The target is a STAS domain-containing protein from Geobacteraceae.

Target sequence: MTEIVFVNDNHITFQGSCSREEAAELHRALVCRLTELVERKAEQAELDLRQVDRIDACGCQLLALFLEDLRRHGITPAACQLGPELAAQVSLLGFSETFSVLPSL

Starting antibody Fv, numbered sequentially along each chain: VH: QVQLVQSGAEVKKPGSSVKVSCKASGGLSSNSEISWVRQAPGQGLEWMGGIFLRLGITNYAQKFQGRVTITADESTSTAYMELSSLRSEDTAVYYCARNEITDPSVDFWGQGTLVTVSS VL: DIQMTQSPSSLSASVGDRVTITCRASQSVSKALNWYQQKPGKAPKLLIYAASSLQSGVPSRFSGSGSGTDFTLTISSLQPEDFATYYCQQQNYTPPTFGQGTKVEIK

Backbone model:
């Protein structure tokens, strides 16, 4: 099986789809990566979603929960990098504020 | 203080269904995951499935796909596992377990429910 | 599904012994590995999460190590209350599979 979310230092990389069809696996991966960051006592994290090719409302909700969970553990989401196509999808779904480290326009 | 209290032991005939309940004292947090794990007599632990309550995301082990349904009722703070088309090899103790997404050290288990499938 | 293989399946030991149990995953599970203790008639109890993190209230004689495919649970000085069955579980992939268990018995 291929990792769909992995962390190198405090750089969190996402790949594939963040959609309802992958929700159970995405959720499990996010929990595992959060646990690793907490155990390393990370103070910041950068999210890189440039290799994600599709997102839906379920995926946005999971990522929003993940960002909230990072903050709850004292881990600052310092950057969220979206490709232009994904940023447009996020905006259409009404989640631009969730990923506010990127320009809305 | 969290406790998980499961419904009582059941004796079932082959081909029937069983529905085991798991009530969480102190409520079910929307960030909770409720999992179901069974253990046949003298055997190891077998994960059956789980539900992430916030989004209603369920997943099941392939072995049980099509026979197991996991649900939750937040108004009663109760999770359910229903296993259909019962066979004698389904005789086991069924546990519910609660984990918190935001605190991986949180680990709560129900007392277990013995389900016996016999003619 | 990820196969989790524990070794040994059972062992006999005396109080004060150092006990080592290994767990091997059929493919990398990163550090997403838990260790559980189960006594007869009781639900499992979490000892170690994230391969090496000690659960609150668990004695420091328990330790975990490993990453990827090979993991170890160590009890540095076995106590009478440690006679139980121990399970590893990977959490990296759905379904989060258990090892077959290791029974630790009094010699």
């Amino acid at each position: 099986m291929t990792e769909i979310v992995f962390v190198n230092d405090n750089h969190i990389t996402f790949q594939g789809s963040c959609s309802r069809e992958e929700a159970a696996e995405l959720h499990r991966a996010l929990v595992c990566r959060l646990t690793e960051l907490v155990e390393r006592k990370a103070e910041q994290a950068e999210l890189d979603l440039r290799q994600v090719d599709r997102i839906d409302a379920c995926g946005c909700q999971l990522l929003a929960l993940f960002l909230e969970d990072l903050r709850r553990h004292g881990i600052t989401p310092a950057a969220c990098q979206l490709g232009p196509e994904l940023a447009a999808q996020v905006s259409l779904l009404g989640f631009s504020e969730t990923f506010s480290v990127l320009p809305s326009l | 203080q969290v406790q998980l209290v499961q419904s009582g032991a059941e004796v079932k005939k082959p081909g029937s269904s069983v529905k085991v309940s798991c009530k969480a004292s102190g409520g079910l947090s929307s960030n909770s995951e409720i999992s179901w794990v069974r253990q046949a007599p003298g055997q190891g632990l077998e994960w059956m499935g789980g539900i992430f309550l916030r989004l209603g995301i369920t997943n099941y082990a392939q072995k049980f796909q099509g026979r197991v349904t996991i649900t939750a009722d937040e108004s009663t703070s109760t999770a359910y596992m229903e296993l259909s088309s019962l066979r004698s090899e389904d005789t086991a103790v069924y546990y519910c377990a609660r984990n918190e997404i935001t605190d991986p050290s949180v680990d709560f288990w129900g007392q277990g429910t013995l389900v016996t499938v016999s003619s | 599904d990820i196969q989790m293989t524990q070794s040994p399946s059972s062992l006999s030991a005396s109080v004060g012994d150092r006990v080592t149990i290994t767990c091997r995953a059929s493919q990398s599970v990163s550090k997403a590995l838990n260790w559980y203790q189960q006594k007869p008639g009781k639900a499992p109890k979490l000892l170690i999460y994230a391969a090496s993190s000690l659960q609150s209230g668990v004695p420091s004689r328990f330790s975990g190590s490993g990453s990827g495919t090979d993991f170890t649970l160590t009890i540095s000085s076995l106590q009478p209350e440690d006679f139980a069955t121990y399970y590893c579980q990977q959490q990296n992939y759905t379904p989060p599979t258990f090892g077959q268990g290791t029974k630790v018995e009094i010699k």

All structures and binding changes here were computed, not measured.

## Variant 1: CDR-H2 and CDR-L1

H:F52→Y, H:L55→M, H:I57→Q and L:S30→I left the predicted hold on the target far looser than in the starting design, which remained the current lead. (H: and L: mark the heavy and light chains; unprefixed residues are the target's.) The original heavy-chain residues had covered a largely nonpolar patch formed by A23, A24, H27, Q61, L62 and L65, while L:S30 hydrogen-bonded to E36. Adding polarity to that patch or removing the serine hydroxyl could have hurt, but the variant could not be placed reliably.

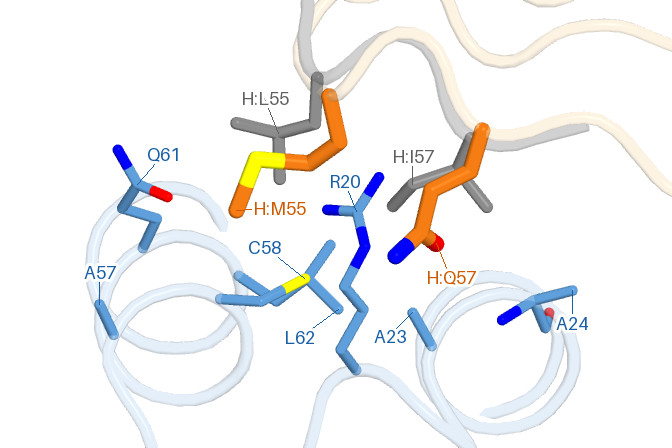
H:L55→M and H:I57→Q laid onto the earlier pose near A23, A24, Q61 and L62, with old side chains gray, new ones orange and target residues blue. Only one of the repeated predictions is pictured each time, with dashes for its possible hydrogen bonds; a bond that most other predictions lack is treated as absent in the text.

## Variant 2: L:P96

Under L:P96→L, predicted affinity went up, and this became the current lead. Leucine lay against R28 in place of the CDR-L3 proline. Elsewhere, H:R54 gained a salt bridge to D69, while L:Q91 and L:T94 lost their hydrogen bonds to R28 and H:F52 left L65. The benefit may have come from a small resettling of the interface.

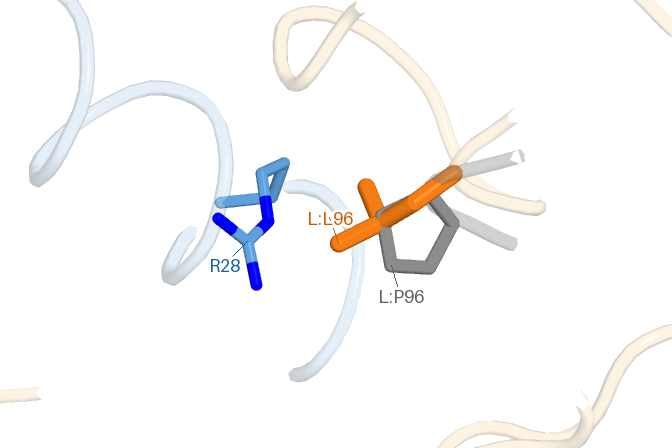
L:P96→L beside R28.

## Variant 3: CDR-H2, CDR-H3 and CDR-L3

Together, H:F52→D, H:I101→V and L:T94→L were likely an improvement, and all were carried forward. Aspartate kept the phenylalanine's contact with H27 and added a hydrogen bond, a natural pairing of carboxylate and imidazole. Valine touched H27 and V31 as isoleucine had. L:T94 had only grazed M1 and R28, whereas leucine settled against A24 and R28, whose long aliphatic stem suits a nonpolar neighbor. No substitution could be credited individually.

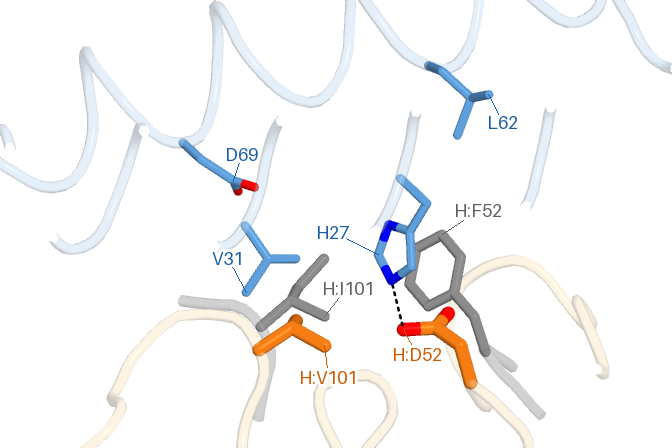
H:I101→V and H:F52→D with H27, V31, L62 and D69.

## Variant 4: H:T102

H:T102→L left the modelled grip about as it was, and was not kept. Both residues rested against D69 and H73 and hydrogen-bonded to H73 through the backbone, an interaction that needs no threonine hydroxyl. L:Y49 gained contact with E39, to no evident benefit.

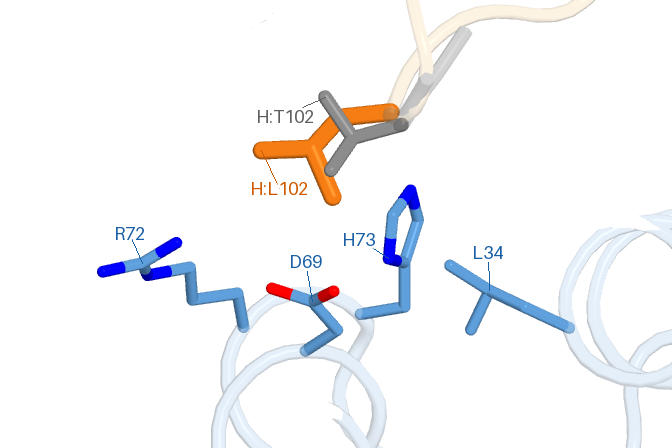
H:T102→L among L34, D69, R72 and H73.

## Variant 5: CDR-H2, CDR-H3, CDR-L2 and CDR-L3

With H:T58→R, H:T102→Y, L:S53→R and L:N92→D, computed affinity fell steeply, and the current lead stood. Previously H:T58 had brushed A24, H:T102 had met D69 and H73, and L:S53 and L:N92 had hydrogen-bonded to E39 and R33. The new light-chain charges looked complementary to those partners, yet no dependable binding mode emerged. Added bulk may have interfered, but the cause was unresolved.

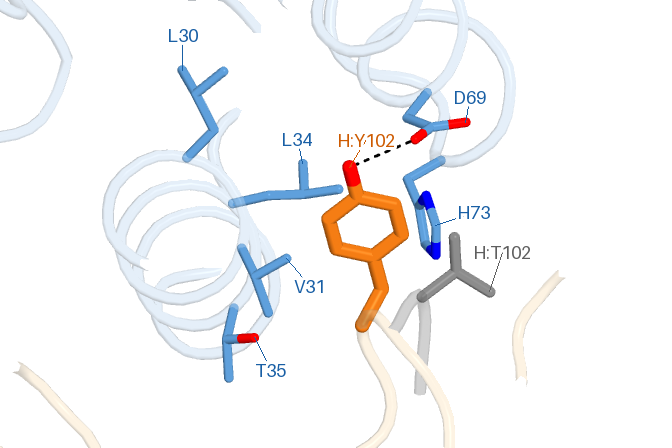
H:T102→Y with V31, L34, T35, D69 and H73.

## Variant 6: CDR-H2 and the light chain

H:D52→G, L:K31→D, L:Y49→D and L:N92→T were likely a major setback, and were discarded. The complex could not be modelled with confidence. Glycine removed the side chain bonded to H27, and threonine replaced the asparagine bonded to R33. The new aspartates sat where the old residues had skimmed E36 and E39, so charge repulsion was another plausible contributor.

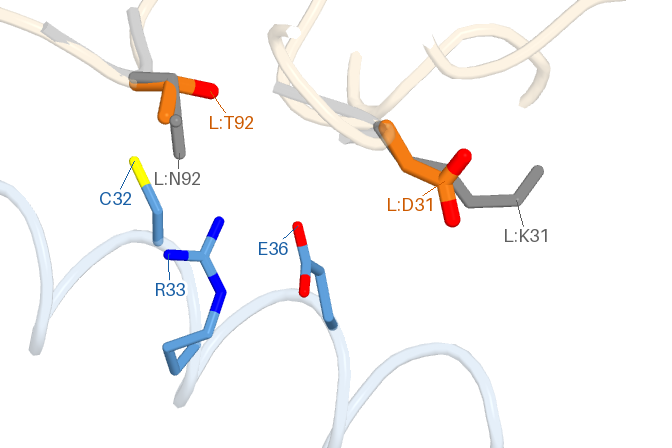
L:N92→T and L:K31→D laid onto the earlier pose near C32, R33 and E36.

## Variant 7: L:K31

L:K31→S left the predicted hold essentially unchanged, and the current lead kept its lysine. Despite its opposite charge, that CDR-L1 lysine had made only glancing contact with E36. Serine nestled against E36 and formed a backbone hydrogen bond, but the closer fit was evidently not enough by itself.

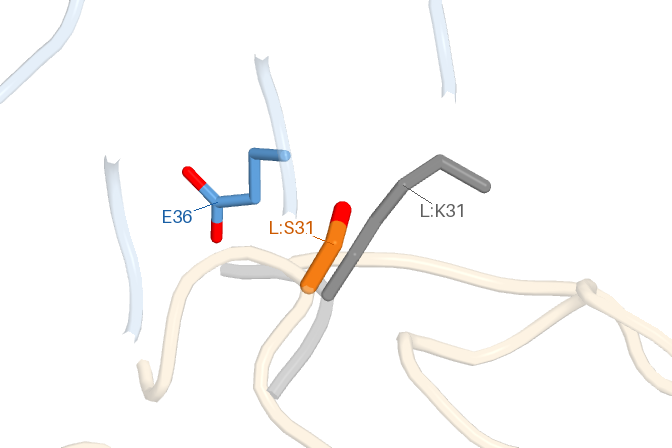
L:K31→S beside E36.

## Variant 8: H:D52, L:S30, L:Y49 and L:Y93

Under H:D52→G, L:S30→G, L:Y49→M and L:Y93→S, expected affinity dropped sharply, so none was retained. Neither glycine kept a lasting contact, which cost the hydrogen bonds to H27 and E36. Methionine lay more fully against E39 than the framework tyrosine had, and L:S93 only grazed R28, where tyrosine had also brushed E3. H:L55 left L65 and L:A32 left C32, suggesting that both chains had loosened.

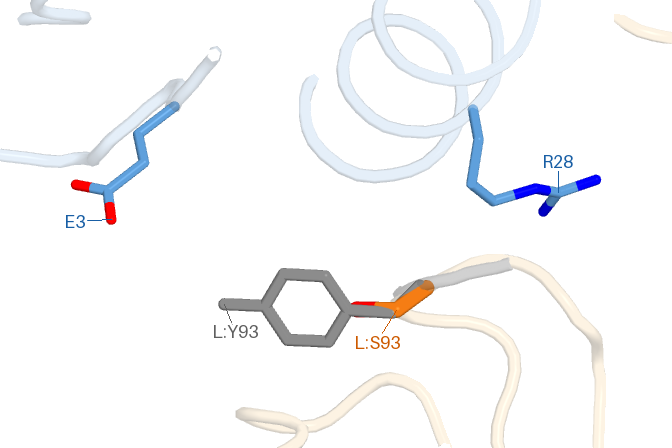
L:Y93→S near E3 and R28.

## Variant 9: H:I57

H:I57→F was likely a wash, and was not adopted. Isoleucine had touched A23 and A24, and the larger ring extended that footprint to H27 and L62. This part of the interface apparently had room for an aromatic group without rewarding the extra coverage.

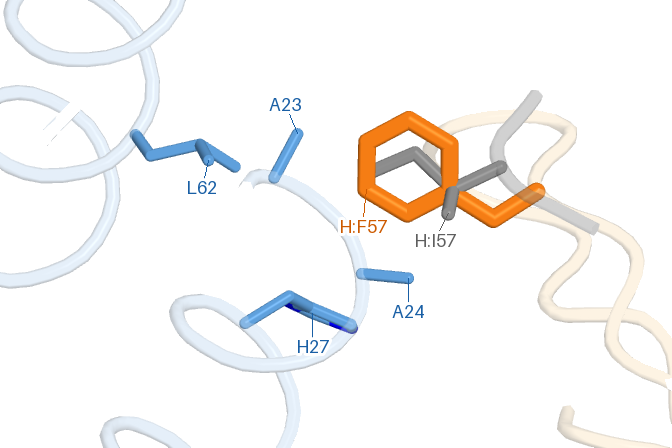
H:I57→F with A23, A24, H27 and L62.

## Variant 10: CDR-H2, CDR-H3 and CDR-L1

H:I57→L, H:T102→L, H:D107→H and L:K31→S tightened the predicted hold, and the set became the current lead. H:L57 traded A23 and A24 for H27, H:L102 preserved the contacts with D69 and H73, and L:S31 again lay against E36 with a backbone hydrogen bond. H:107 had no persistent target contact before or after. L:Y49 gained a hydrogen bond to E39, and both it and L:S53 closed against that glutamate, while L:L96 left R28.

The H:102 and L:31 substitutions had each been neutral alone, so the gain presumably came from the other two or from the combination.

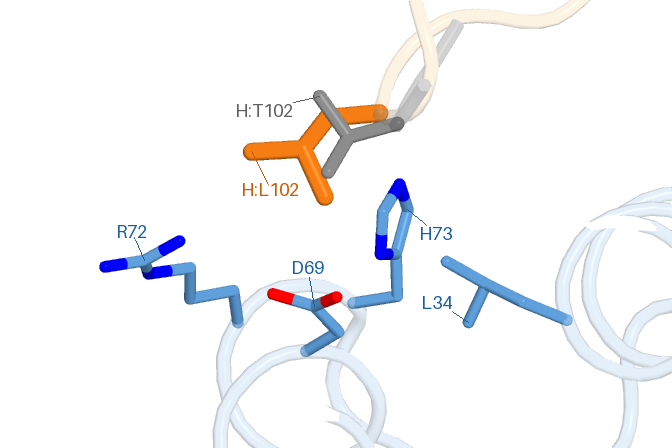
H:T102→L with L34, D69, R72 and H73.

## Variant 11: H:R54

With H:R54→K, modelled affinity went down steeply, and arginine was kept. It had lain across L65 and formed a salt bridge with D69, despite the like charge of R72 nearby. Lysine retained the L65 contact and the unfavorable neighbor but lost the bridge, and L:S31 also came away from E36. Positive charge alone seemed insufficient without the reach and geometry of the guanidinium group.

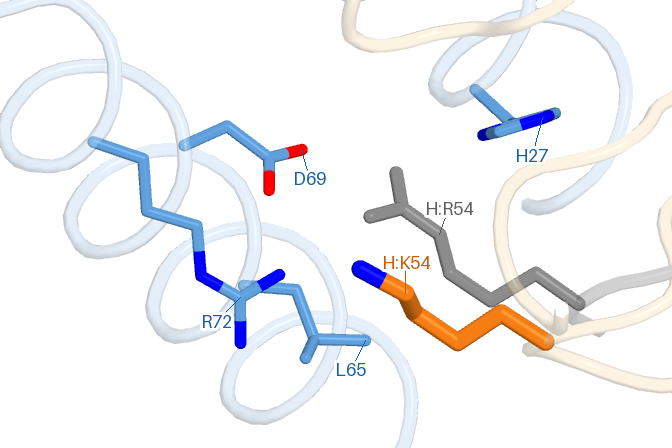
H:R54→K with H27, L65, D69 and R72.

## Variant 12: L:S30

L:S30→F was likely neither a gain nor a loss, and the serine stayed. Phenylalanine gave up the hydrogen bond to E36 and rested against V5 and R33 instead. The new surface contact may have roughly repaid the lost bond.

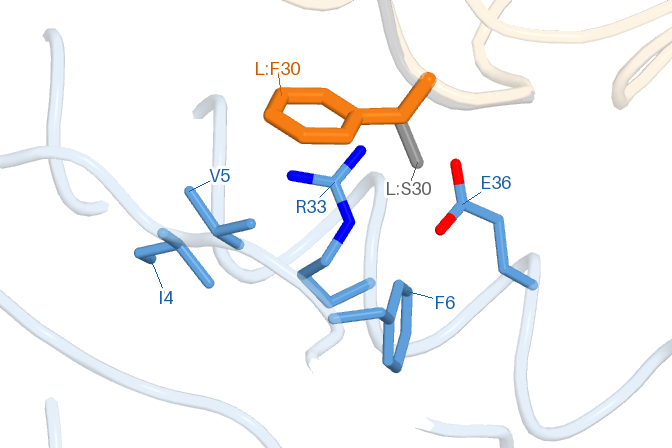
L:S30→F near V5, R33 and E36.

## Variant 13: H:D52, H:L57 and H:L102

H:D52→R, H:L57→I and H:L102→I left the computed grip much looser, and were dropped. The antibody shifted on the target. H:R52 hydrogen-bonded to the backbone of S100 rather than to H27, H:I57 lost touch with the target, and H:I102 merely skimmed S96 and S100, having left D69 and H73. H:R54 lost L65 and its bridge to D69. Isoleucine had served at H:57 earlier, making the charge reversal a stronger suspect, though it was not isolated.

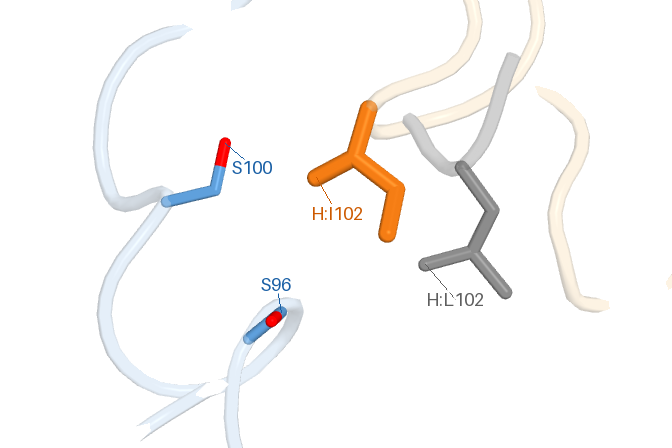
H:L102→I near S96 and S100, with the old binder laid onto the new pose.

## Variant 14: H:R54

Under H:R54→H, predicted affinity fell a long way, leaving the current lead in place. The shorter, mostly neutral histidine still touched L65 and avoided the charge conflict with R72, but made no salt bridge to D69. Lysine and histidine thus failed in the same way, which suggested that the bridge was worth more than the repulsion cost.

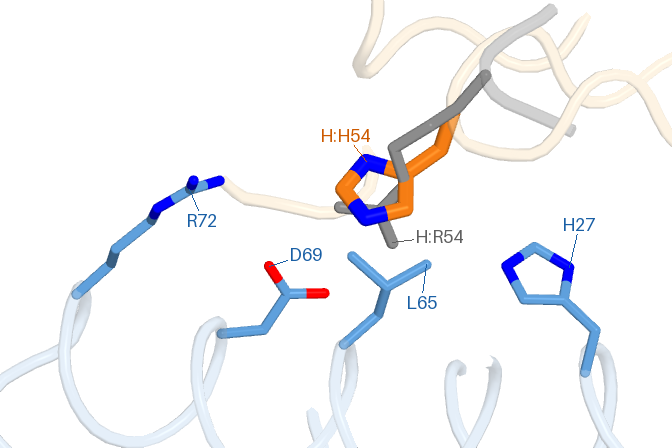
H:R54→H with H27, L65, D69 and R72.

## Variant 15: L:L94

L:L94→R was likely a severe setback, and leucine was retained. It had fitted against A24 and R28, whereas the arginine variant gave no trustworthy pose. A long, positively charged side chain next to R28 probably brought both repulsion and crowding.

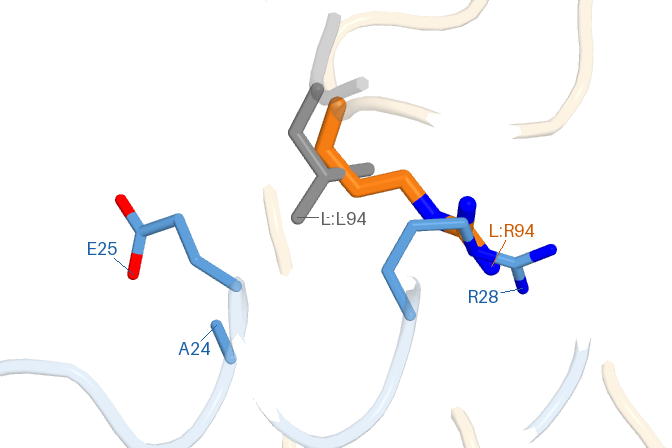
L:L94→R laid onto the earlier pose near A24, E25 and R28.

## Variant 16: CDR-L1 and CDR-L2

L:V29→W, L:S31→K and L:S53→K greatly loosened the predicted hold, and none was carried forward. Tryptophan lost the valine's faint contacts with R33 and E36. L:K31 kept the backbone hydrogen bond to E36 but not the close fit, and L:K53 touched E39 without the serine's hydrogen bond. L:L96 regained R28. Neither lysine formed a salt bridge, and since lysine had been tolerated at L:31 before, the other substitutions were likelier causes.

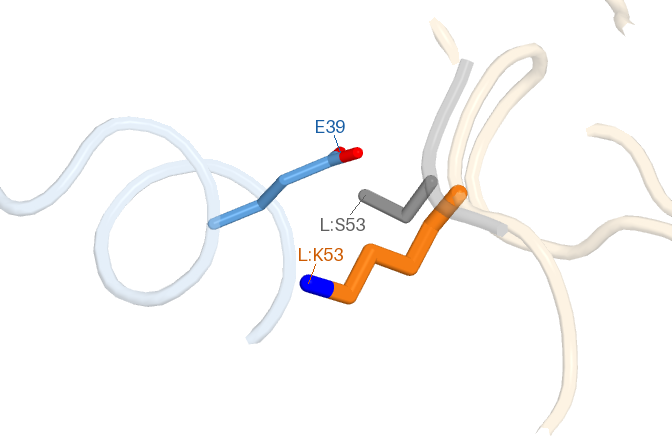
L:S53→K beside E39.

## Variant 17: H:D52, H:L102, L:S30 and L:Y49

With H:D52→A, H:L102→F, L:S30→D and L:Y49→R, expected affinity went far down, and the current lead stood. Alanine touched H27 but lost the hydrogen bond. Phenylalanine kept D69 and the backbone bond to H73, while leaning toward R72. L:D30 formed a salt bridge with R33 but put negative charge beside E36, the serine's former partner, and L:R49 replaced the tyrosine's contacts with a bridge to E39. L:S31 lost E36, and H:L55 moved from H27 toward Q61. The new bridges apparently could not offset the losses.

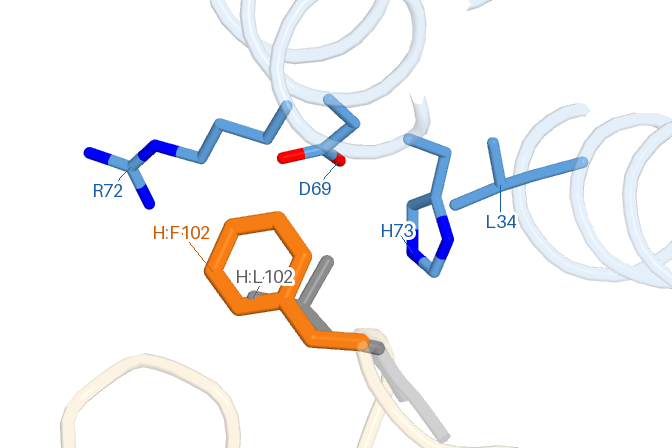
H:L102→F among L34, D69, R72 and H73.

## What the predictions favor

The best design was variant 10, predicted to bind far better than the start, with a confidently modelled interface. It carried H:F52→D, H:I57→L, H:I101→V, H:T102→L, H:D107→H, L:K31→S, L:T94→L and L:P96→L.

Final sequence: VH: QVQLVQSGAEVKKPGSSVKVSCKASGGLSSNSEISWVRQAPGQGLEWMGGIDLRLGLTNYAQKFQGRVTITADESTSTAYMELSSLRSEDTAVYYCARNEVLDPSVHFWGQGTLVTVSS VL: DIQMTQSPSSLSASVGDRVTITCRASQSVSSALNWYQQKPGKAPKLLIYAASSLQSGVPSRFSGSGSGTDFTLTISSLQPEDFATYYCQQQNYLPLTFGQGTKVEIK

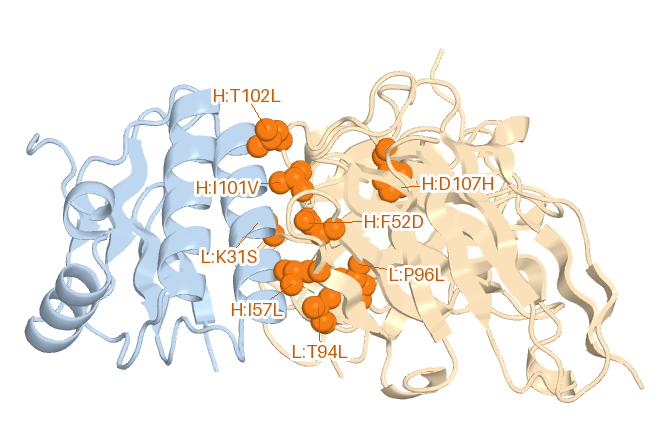
The whole final complex, with the target pale blue, the binder pale orange and side chains that differ from the start as orange spheres.

The predictions favored a binder lying along the target helix that runs through H27, R28 and E36, with CDR-H2 and CDR-H3 also reaching L65, D69 and H73. The clearest preferences, each backed by single substitutions, were arginine at H:54 to bridge to D69, and leucine rather than arginine at L:94 beside R28. Leucine also beat proline at L:96, though it ended without a direct contact. Aspartate at H:52 paired with H27, and every variant that removed it fared badly, always alongside other changes.

Nonpolar side chains suited H:55 and H:57 around H27, L62 and L65, H:101 against V31, H:104 against T35 and L:32 against C32. H:102 accepted threonine or leucine, both with a backbone bond to H73. The target's arginines were met by H:E33, bridging to R28, and L:N92, hydrogen-bonding to R33. Along E36 and E39, the favored partners were neutral hydrogen-bonders: serines at L:30, L:31 and L:53, and tyrosine at L:49.

Extra aromatic bulk at H:57 or L:30 brought no predicted gain. The changes to avoid were replacing H:R54, putting positive charge at L:94 and, less certainly, stripping contact residues to glycine or loading the light chain with new charges, even apparently complementary ones.